Substitutions in a minibinder against a Methylopila RelE/StbE family toxin

Target sequence: MIVRYTARARDHLRAIGDHIGQDDPIAAGRVLDRIGQAVSRLEAFPLSGRRGRRRGSYELLVPRLPYIVVYRMREDYVDILGVFHAARHPSTRTKP

Starting binder sequence: NLSPPSPAERERRRQLALFLPVAIEVLSKHLRQMKAKGSPKGDIRAVERSLREKRRMLREAQQ

In silico complex, binder last:
Amino acid sequence: MIVRYTARARDHLRAIGDHIGQDDPIAAGRVLDRIGQAVSRLEAFPLSGRRGRRRGSYELLVPRLPYIVVYRMREDYVDILGVFHAARHPSTRTKP
Amino acid sequence: NLSPPSPAERERRRQLALFLPVAIEVLSKHLRQMKAKGSPKGDIRAVERSLREKRRMLREAQQ
């Protein structure tokens, strides 16, 4: 499978890195690296995420970090649609 | 490189070339802010080292 980042997903990553880096730039770089590593594994293991809220979408929890990668599988592609903080994403909230 | 990269390695390099510019942009912005506000020199050097490594990785990914 070929992994593709949408412009929206790249904007989300930029916002995450900007926010963390206000207090800890070294941590910002590390978090972005870990998200990138988790996404790269979808190339070989595209079904490691659980089903998302929208039909055809999937959600991968980044190991040991509070971030969820939302993606869609196509025939030959994994499209990264966005990256969200787990506390603010509906699929990780057990209550409305 | 004496042999061409495999299709899988070529795609991995492409993924890095799309991701790394975001990481470099974010760290560069923060480095400028750290220097402007006089952050500890050790912290500045740590970010500079991380930027050098990411820029190196980006160059390799674009070959």
């Amino acid at each position: 499978m070929i992994v593709r980042y949408t412009a929206r997903a790249r904007d989300h990553l930029r916002a995450i890195g900007d926010h963390i880096g206000q207090d800890d730039p070294i941590a910002a770089g590390r978090v972005l690296d870990r998200i990138g590593q988790a996404v790269s594994r979808l190339e070989a293991f595209p079904l490691s995420g659980r089903r998302g809220r929208r039909r055809g979408s999937y959600e991968l929890l980044v190991p040991r970090l509070p971030y969820i990668v939302v993606y869609r599988m196509r025939e030959d592609y994994v499209d990264i649609l966005g990256v969200f903080h787990a506390a603010r994403h509906p699929s990780t909230r057990t209550k409305p | 490189n004496l042999s061409p990269p495999s299709p899988a390695e070529r795609e991995r390099r492409r993924q890095l070339a799309l991701f790394l510019p975001v990481a470099i942009e974010v760290l560069s912005k923060h480095l400028r802010q750290m220097k402007a506000k006089g952050s500890p020199k050790g912290d500045i050097r740590a970010v500079e080292r991380s930027l050098r490594e990411k820029r190196r990785m980006l160059r390799e990914a674009q070959q």

The target was a RelE/StbE family addiction module toxin from Methylopila. The site ran along its helices, from Arg10, Leu13, Arg14, Gly17, Asp18 and Gly21 to Pro25, Ile26, Gly29, Leu32, Asp33 and Glu43, and included strand residues such as Ile2, Tyr5 and Tyr77. The 63-residue binder laid its first helix across this surface, while its second helix reached target Ile26 and Asp33.

All structures and binding outcomes described here were computed, and none was measured. Each candidate was made from the working design, meaning the best binder so far, and compared with it.

The first candidate carried Gln33Arg, at a first-helix position where the glutamine had no consistent contact with the target. The predicted result was improved binding, and this became the working design. The arginine only grazed target Gly21 and Gln22, so the contacts did not readily explain the gain.

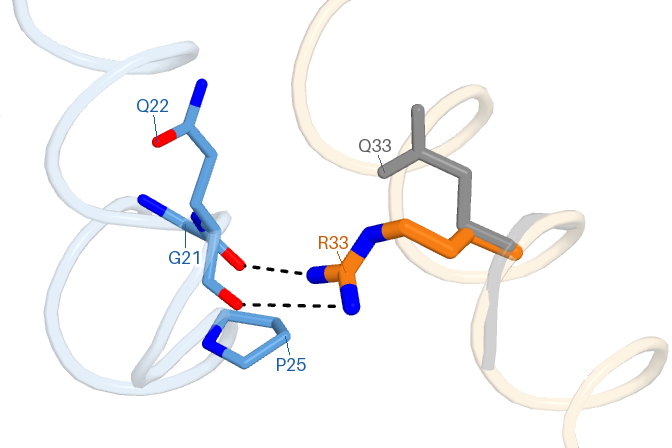
Gln33Arg beside target Gly21, Gln22 and Pro25, with the old side chain in gray, the new one in orange and target residues in blue. The close-ups each come from a single predicted structure, whose polar contacts are dashed; some don't hold up in repeat predictions, and the text doesn't count them.

The next candidate paired Leu27Met with Glu53Arg. Binder Leu27, in the first helix, rested on target Gly29, while binder Glu53, in the second, had no regular partner on the target. This binder was expected to bind more avidly than the working design, and both substitutions were kept. The methionine covered target Ala28 as well as Gly29, and the arginine made no lasting contact at this stage. A longer, flexible side chain may have fitted these small residues better, although neither substitution was tested alone.

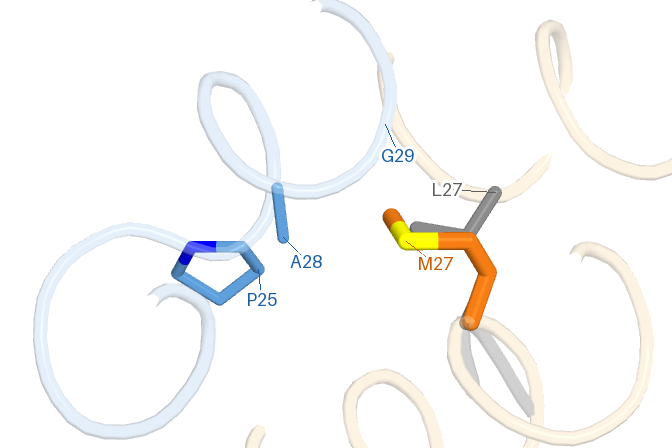
Leu27Met with target Pro25, Ala28 and Gly29.

Glu25Lys reversed the charge of a first-helix residue that lay against target Arg14 and formed a salt bridge with it. For this variant, predicted affinity fell sharply, and it was discarded. The lysine found no stable hold on the target, and binder Arg12 lost its salt bridge to target Glu43. The likely cause was that a positive charge now sat where a negative one had complemented target Arg14.

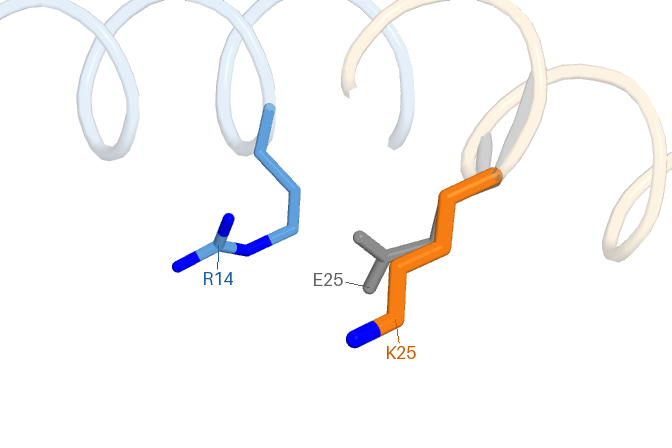
Glu25Lys with target Arg14.

His30Pro replaced a first-helix histidine that hydrogen-bonded to the backbone of target Gly17 and lay against target Asp18, Gly21 and Pro25. When it was introduced, the modelled complex was much weaker, so the histidine stayed. Proline still met target Gly21 and Pro25 but lost the hydrogen bond and the contact with target Asp18. Because proline has no backbone amide hydrogen, it may also have disturbed the helix.

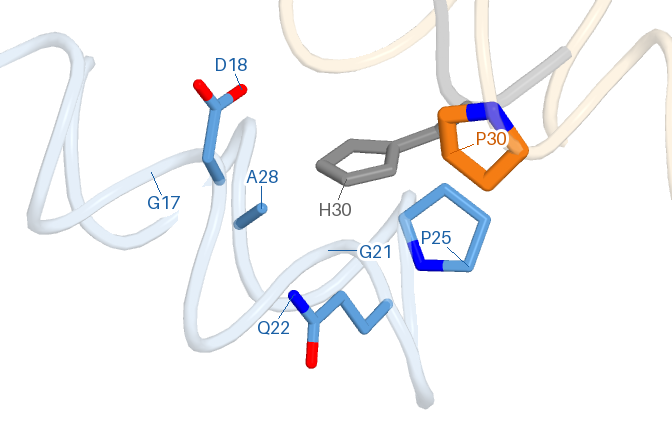
His30Pro with target Gly17, Asp18, Gly21 and Pro25.

In the second helix, Asp43Glu lengthened a side chain that just brushed target Ile26. The binder bearing it was predicted to underperform the working design and was set aside. The glutamate made no persistent target contact. Farther away, target Glu43 lost its salt bridge with binder Arg12 and lay close to the like-charged binder Glu11. That pairing could have been costly, though its link to the substitution was unclear.

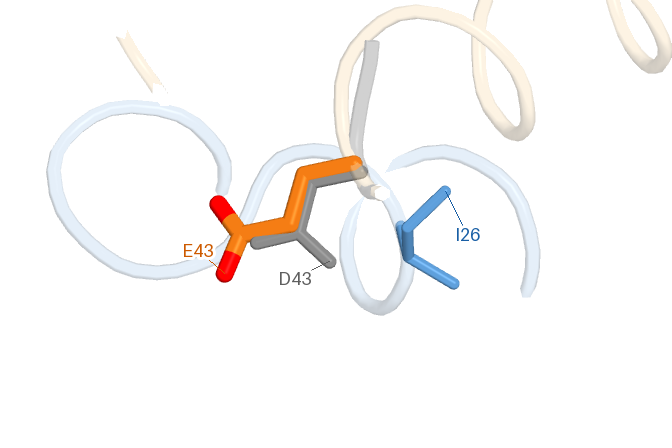
Asp43Glu with target Ile26.

Ala46Asp changed another second-helix residue in light contact with target Ile26. Modelled with the target, this variant seemed a weaker binder, and the alanine was retained. The aspartate pressed more fully against target Ile26, as did binder Val47. Placing a carboxylate against a hydrocarbon side chain probably cost more in lost hydration than the added contact repaid.

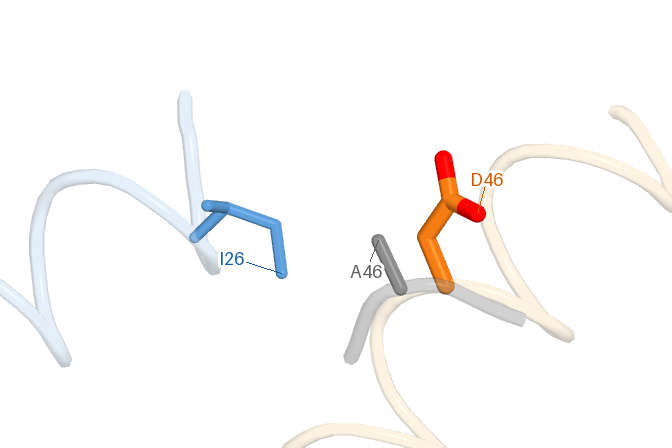
Ala46Asp with target Ile26.

Lys29Met altered the first-helix lysine that formed a salt bridge with target Asp18. The prediction came down to much poorer binding, and the working design stood. Methionine only skimmed target Asp18, and target Glu43 again lost binder Arg12 and lay near binder Glu11. Since methionine has much of lysine's reach without its charge, the missing ion pair with target Asp18 was the simplest explanation.

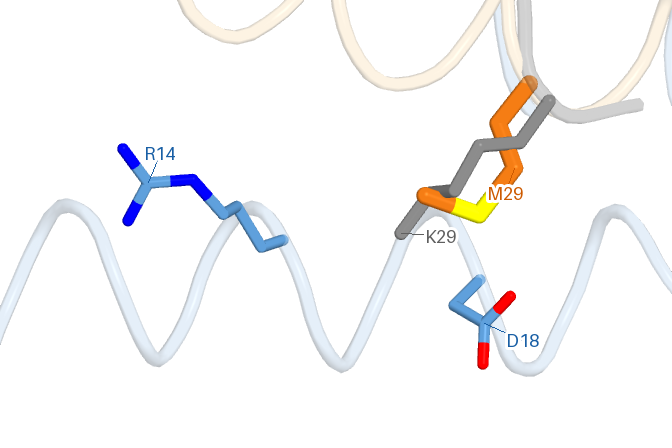
Lys29Met with target Arg14 and Asp18.

Val26Ala and Arg33Met came together. Binder Val26 sat against target Arg14, Gly17, Asp18 and Leu32, whereas binder Arg33 lightly touched target Gln22. This binder was expected to bind far less avidly than the working design, and both substitutions were dropped. It could not be placed reliably on the target, so its new contacts were unknown. Shrinking the central valine plausibly removed important packing, but losing the previously favored arginine may also have contributed.

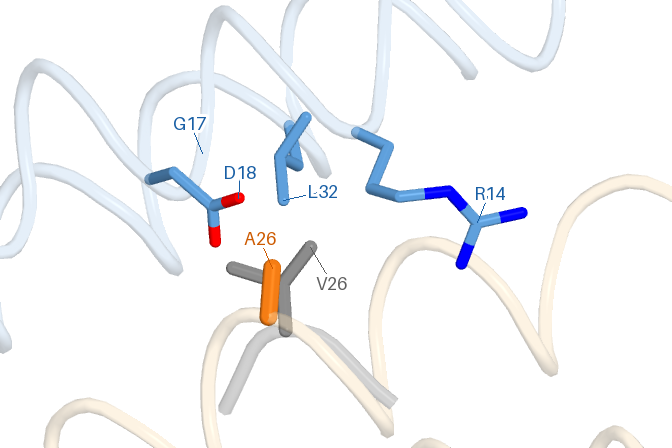
Val26Ala with target Arg14, Gly17, Asp18 and Leu32.

Ser50Trp put a large aromatic group on the second helix, where the serine had made no sustained target contact. Predicted affinity rose, and this variant became the working design. The tryptophan lay over target Gly29 and Asp33 and hydrogen-bonded to that aspartate. Glycine leaves a helix surface open, so the broad indole ring probably covered an area that serine could not reach, while its NH group suited the neighboring acid.

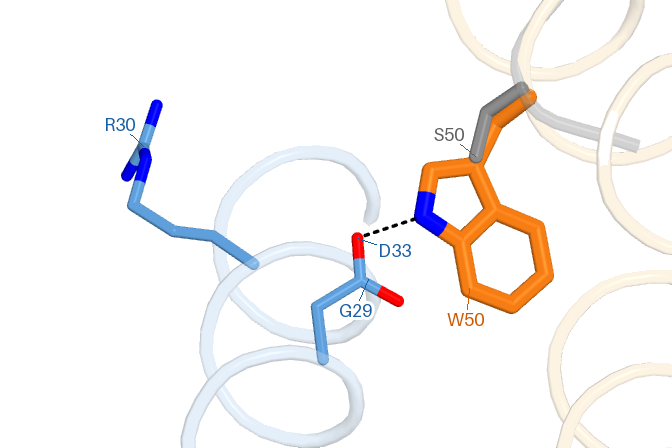
Ser50Trp with target Gly29, Arg30 and Asp33.

Another candidate combined Met34Lys and Asp43Tyr. Binder Met34 leaned on target Pro25, and binder Asp43 by now rested against target Ile26. With both introduced, the computed complex was much weaker, and neither was kept. The lysine still met target Pro25, while the tyrosine contacted target Asp24, Pro25 and Ile26, hydrogen-bonding to the aspartate and to the isoleucine's backbone. These added contacts did not account for the decline. A charge beside the nonpolar proline may have been unfavorable, or binder position 43 may have preferred a short side chain, as Asp43Glu also suggested.

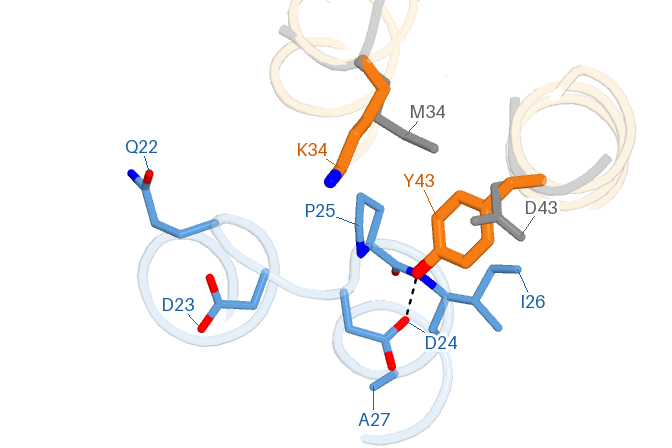
Met34Lys and Asp43Tyr with target Asp24, Pro25 and Ile26.

Glu11Phe and His30Tyr were also tried as a pair. Binder Glu11, early in the first helix, touched target Ile2, and binder His30 still bonded to the backbone of target Gly17. The binder bearing both was predicted to underperform the working design by a wide margin and was not pursued. The phenylalanine reached target Ile2 and Arg4. The tyrosine kept the histidine's packing partners and added target Gln22, but its hydrogen bond went to the backbone of target Asp18. Losing the bond to target Gly17, as with proline, was a plausible cause, though the two substitutions could not be separated.

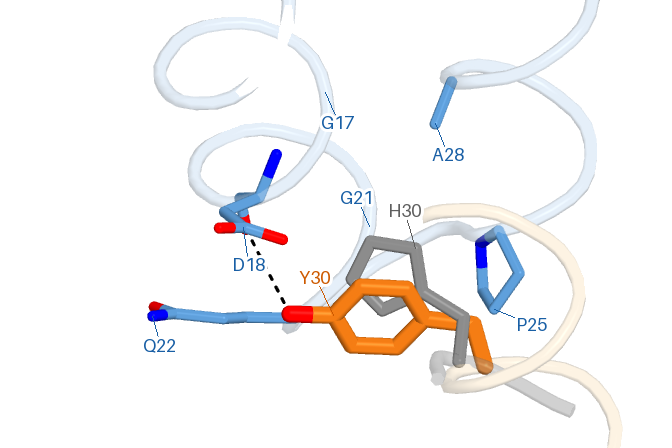
His30Tyr with target Gly17, Asp18, Gly21, Gln22 and Pro25.

Ala23Leu enlarged a first-helix residue that scarcely reached target Leu32. In the modelled complex this variant appeared to be a stronger binder, and it was carried forward. The leucine settled against target Leu32, probably filling nonpolar space that alanine had left open. Other contacts shifted too: binder Glu11 gained a hydrogen bond to target Tyr77, and binder Trp50 gained one to the backbone of target Gly29, while some first-helix packing was lost.

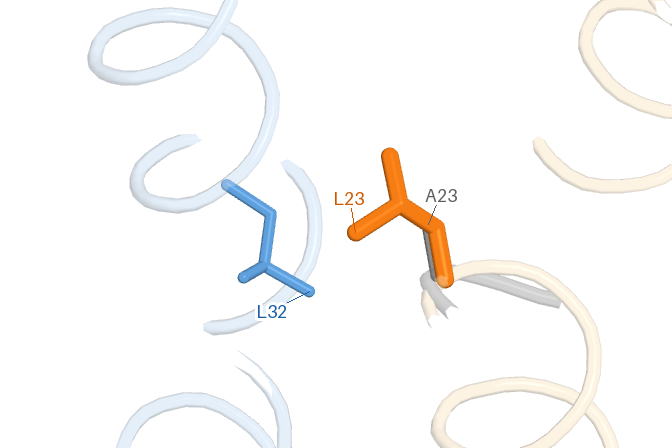
Ala23Leu with target Leu32.

Met27Val revisited the binder methionine, which now spanned target Ala28, Gly29 and Leu32. The computed verdict was much poorer binding, so methionine remained. Valine made only glancing contact with target Pro25 and Gly29, and binder Glu11 and Arg12 lost their bonds to target Tyr77 and Glu43, respectively. Together with the earlier leucine, this suggested that the position needed length as well as nonpolar character.

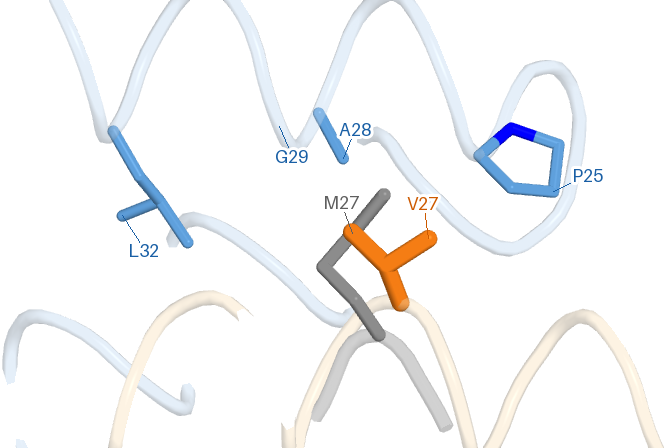
Met27Val with target Pro25, Ala28, Gly29 and Leu32.

Val22Tyr replaced a first-helix valine lying against target Arg10 and Arg14. This binder was expected to bind less avidly than the working design and was not adopted. The tyrosine touched the same arginines, so the contacts offered no clear reason. A compact side chain may simply have fitted there more comfortably.

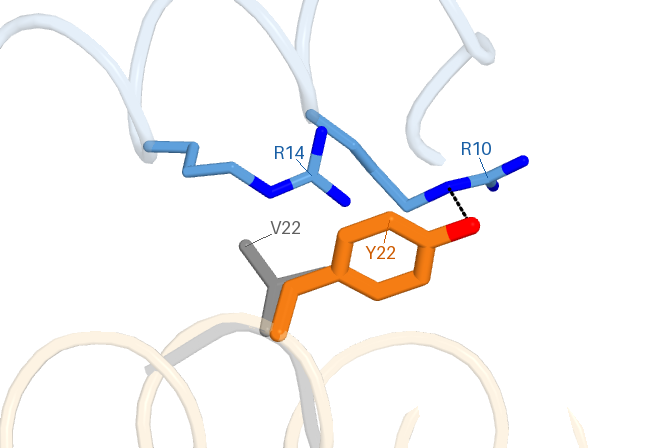
Val22Tyr with target Arg10 and Arg14.

Glu11Gln neutralized the binder glutamate that touched target Ile2 and Tyr77 and hydrogen-bonded to the latter. Predicted affinity fell relative to the working design, which kept its glutamate. Glutamine held on to target Ile2 but lost Tyr77. The two side chains are similar in size, so the carboxylate was probably the better acceptor for the tyrosine hydroxyl.

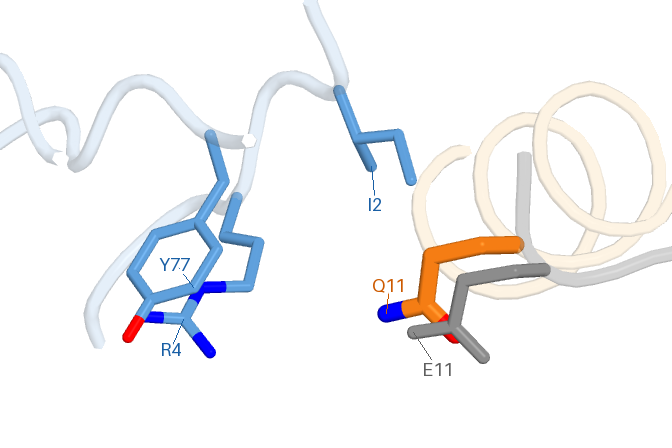
Glu11Gln with target Ile2, Arg4 and Tyr77.

Lys41Arg exchanged one basic residue for another at a second-helix position with no regular target contact. When it was introduced, the modelled complex was about as tight as before, and the lysine was left in place. The arginine did not engage the target either, which probably explained why the exchange mattered little.

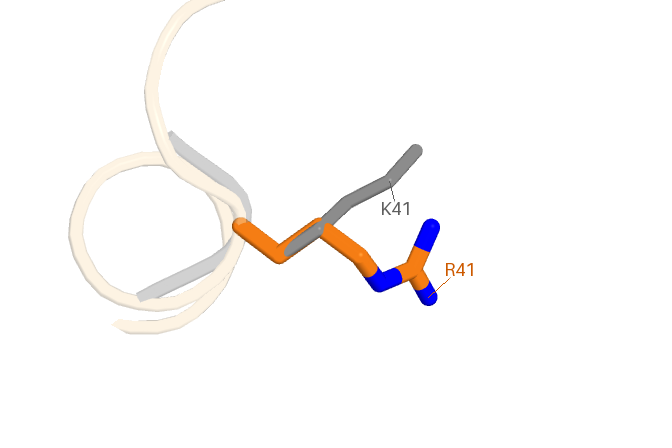
Lys41Arg, with no target residue near enough to be drawn.

The best design overall was the one produced by Ala23Leu, which also carried Gln33Arg, Leu27Met, Glu53Arg and Ser50Trp. It was predicted to bind far better than the starting binder, and its interface was modelled with confidence. In this complex, binder Arg53 had joined binder Lys54 in forming salt bridges with target Asp33.

Final binder sequence: NLSPPSPAERERRRQLALFLPVLIEVMSKHLRRMKAKGSPKGDIRAVERWLRRKRRMLREAQQ

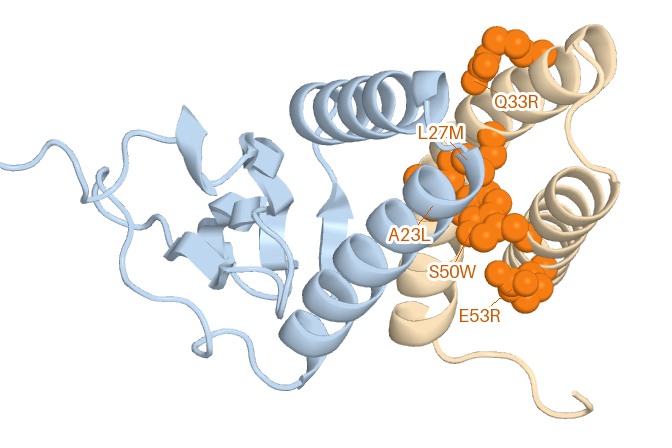
The whole final complex, with the target in pale blue, the binder in pale orange and the side chains that differ from the start as orange spheres.

For this target, the predictions favored a nonpolar first-helix face with each side chain sized to its place. On the binder, that meant compact valines at 22 and 26 near target Arg14, a leucine at 23 against target Leu32, and a long methionine at 27 across target Ala28 and Gly29. Binder Phe19, never varied, covered target Tyr5 and Leu13, and binder Met34 met target Pro25. From the second helix, a tryptophan at 50 added both coverage and hydrogen bonding at target Gly29 and Asp33.

Around that core, the predictions favored matched polar partners: binder Glu25 near target Arg14, binder Lys29 for target Asp18, binder His30 for the backbone of target Gly17, and binder Glu11 for target Tyr77. Arginine was preferred to glutamine at binder position 33, and basic binder residues at 12, 53 and 54 paired with target Glu43 and Asp33. The predictions argued against reversing or removing matched charges, replacing the histidine with proline, shortening the side chain at 27, enlarging those at 22 or 43, and placing an acid at 46 against target Ile26.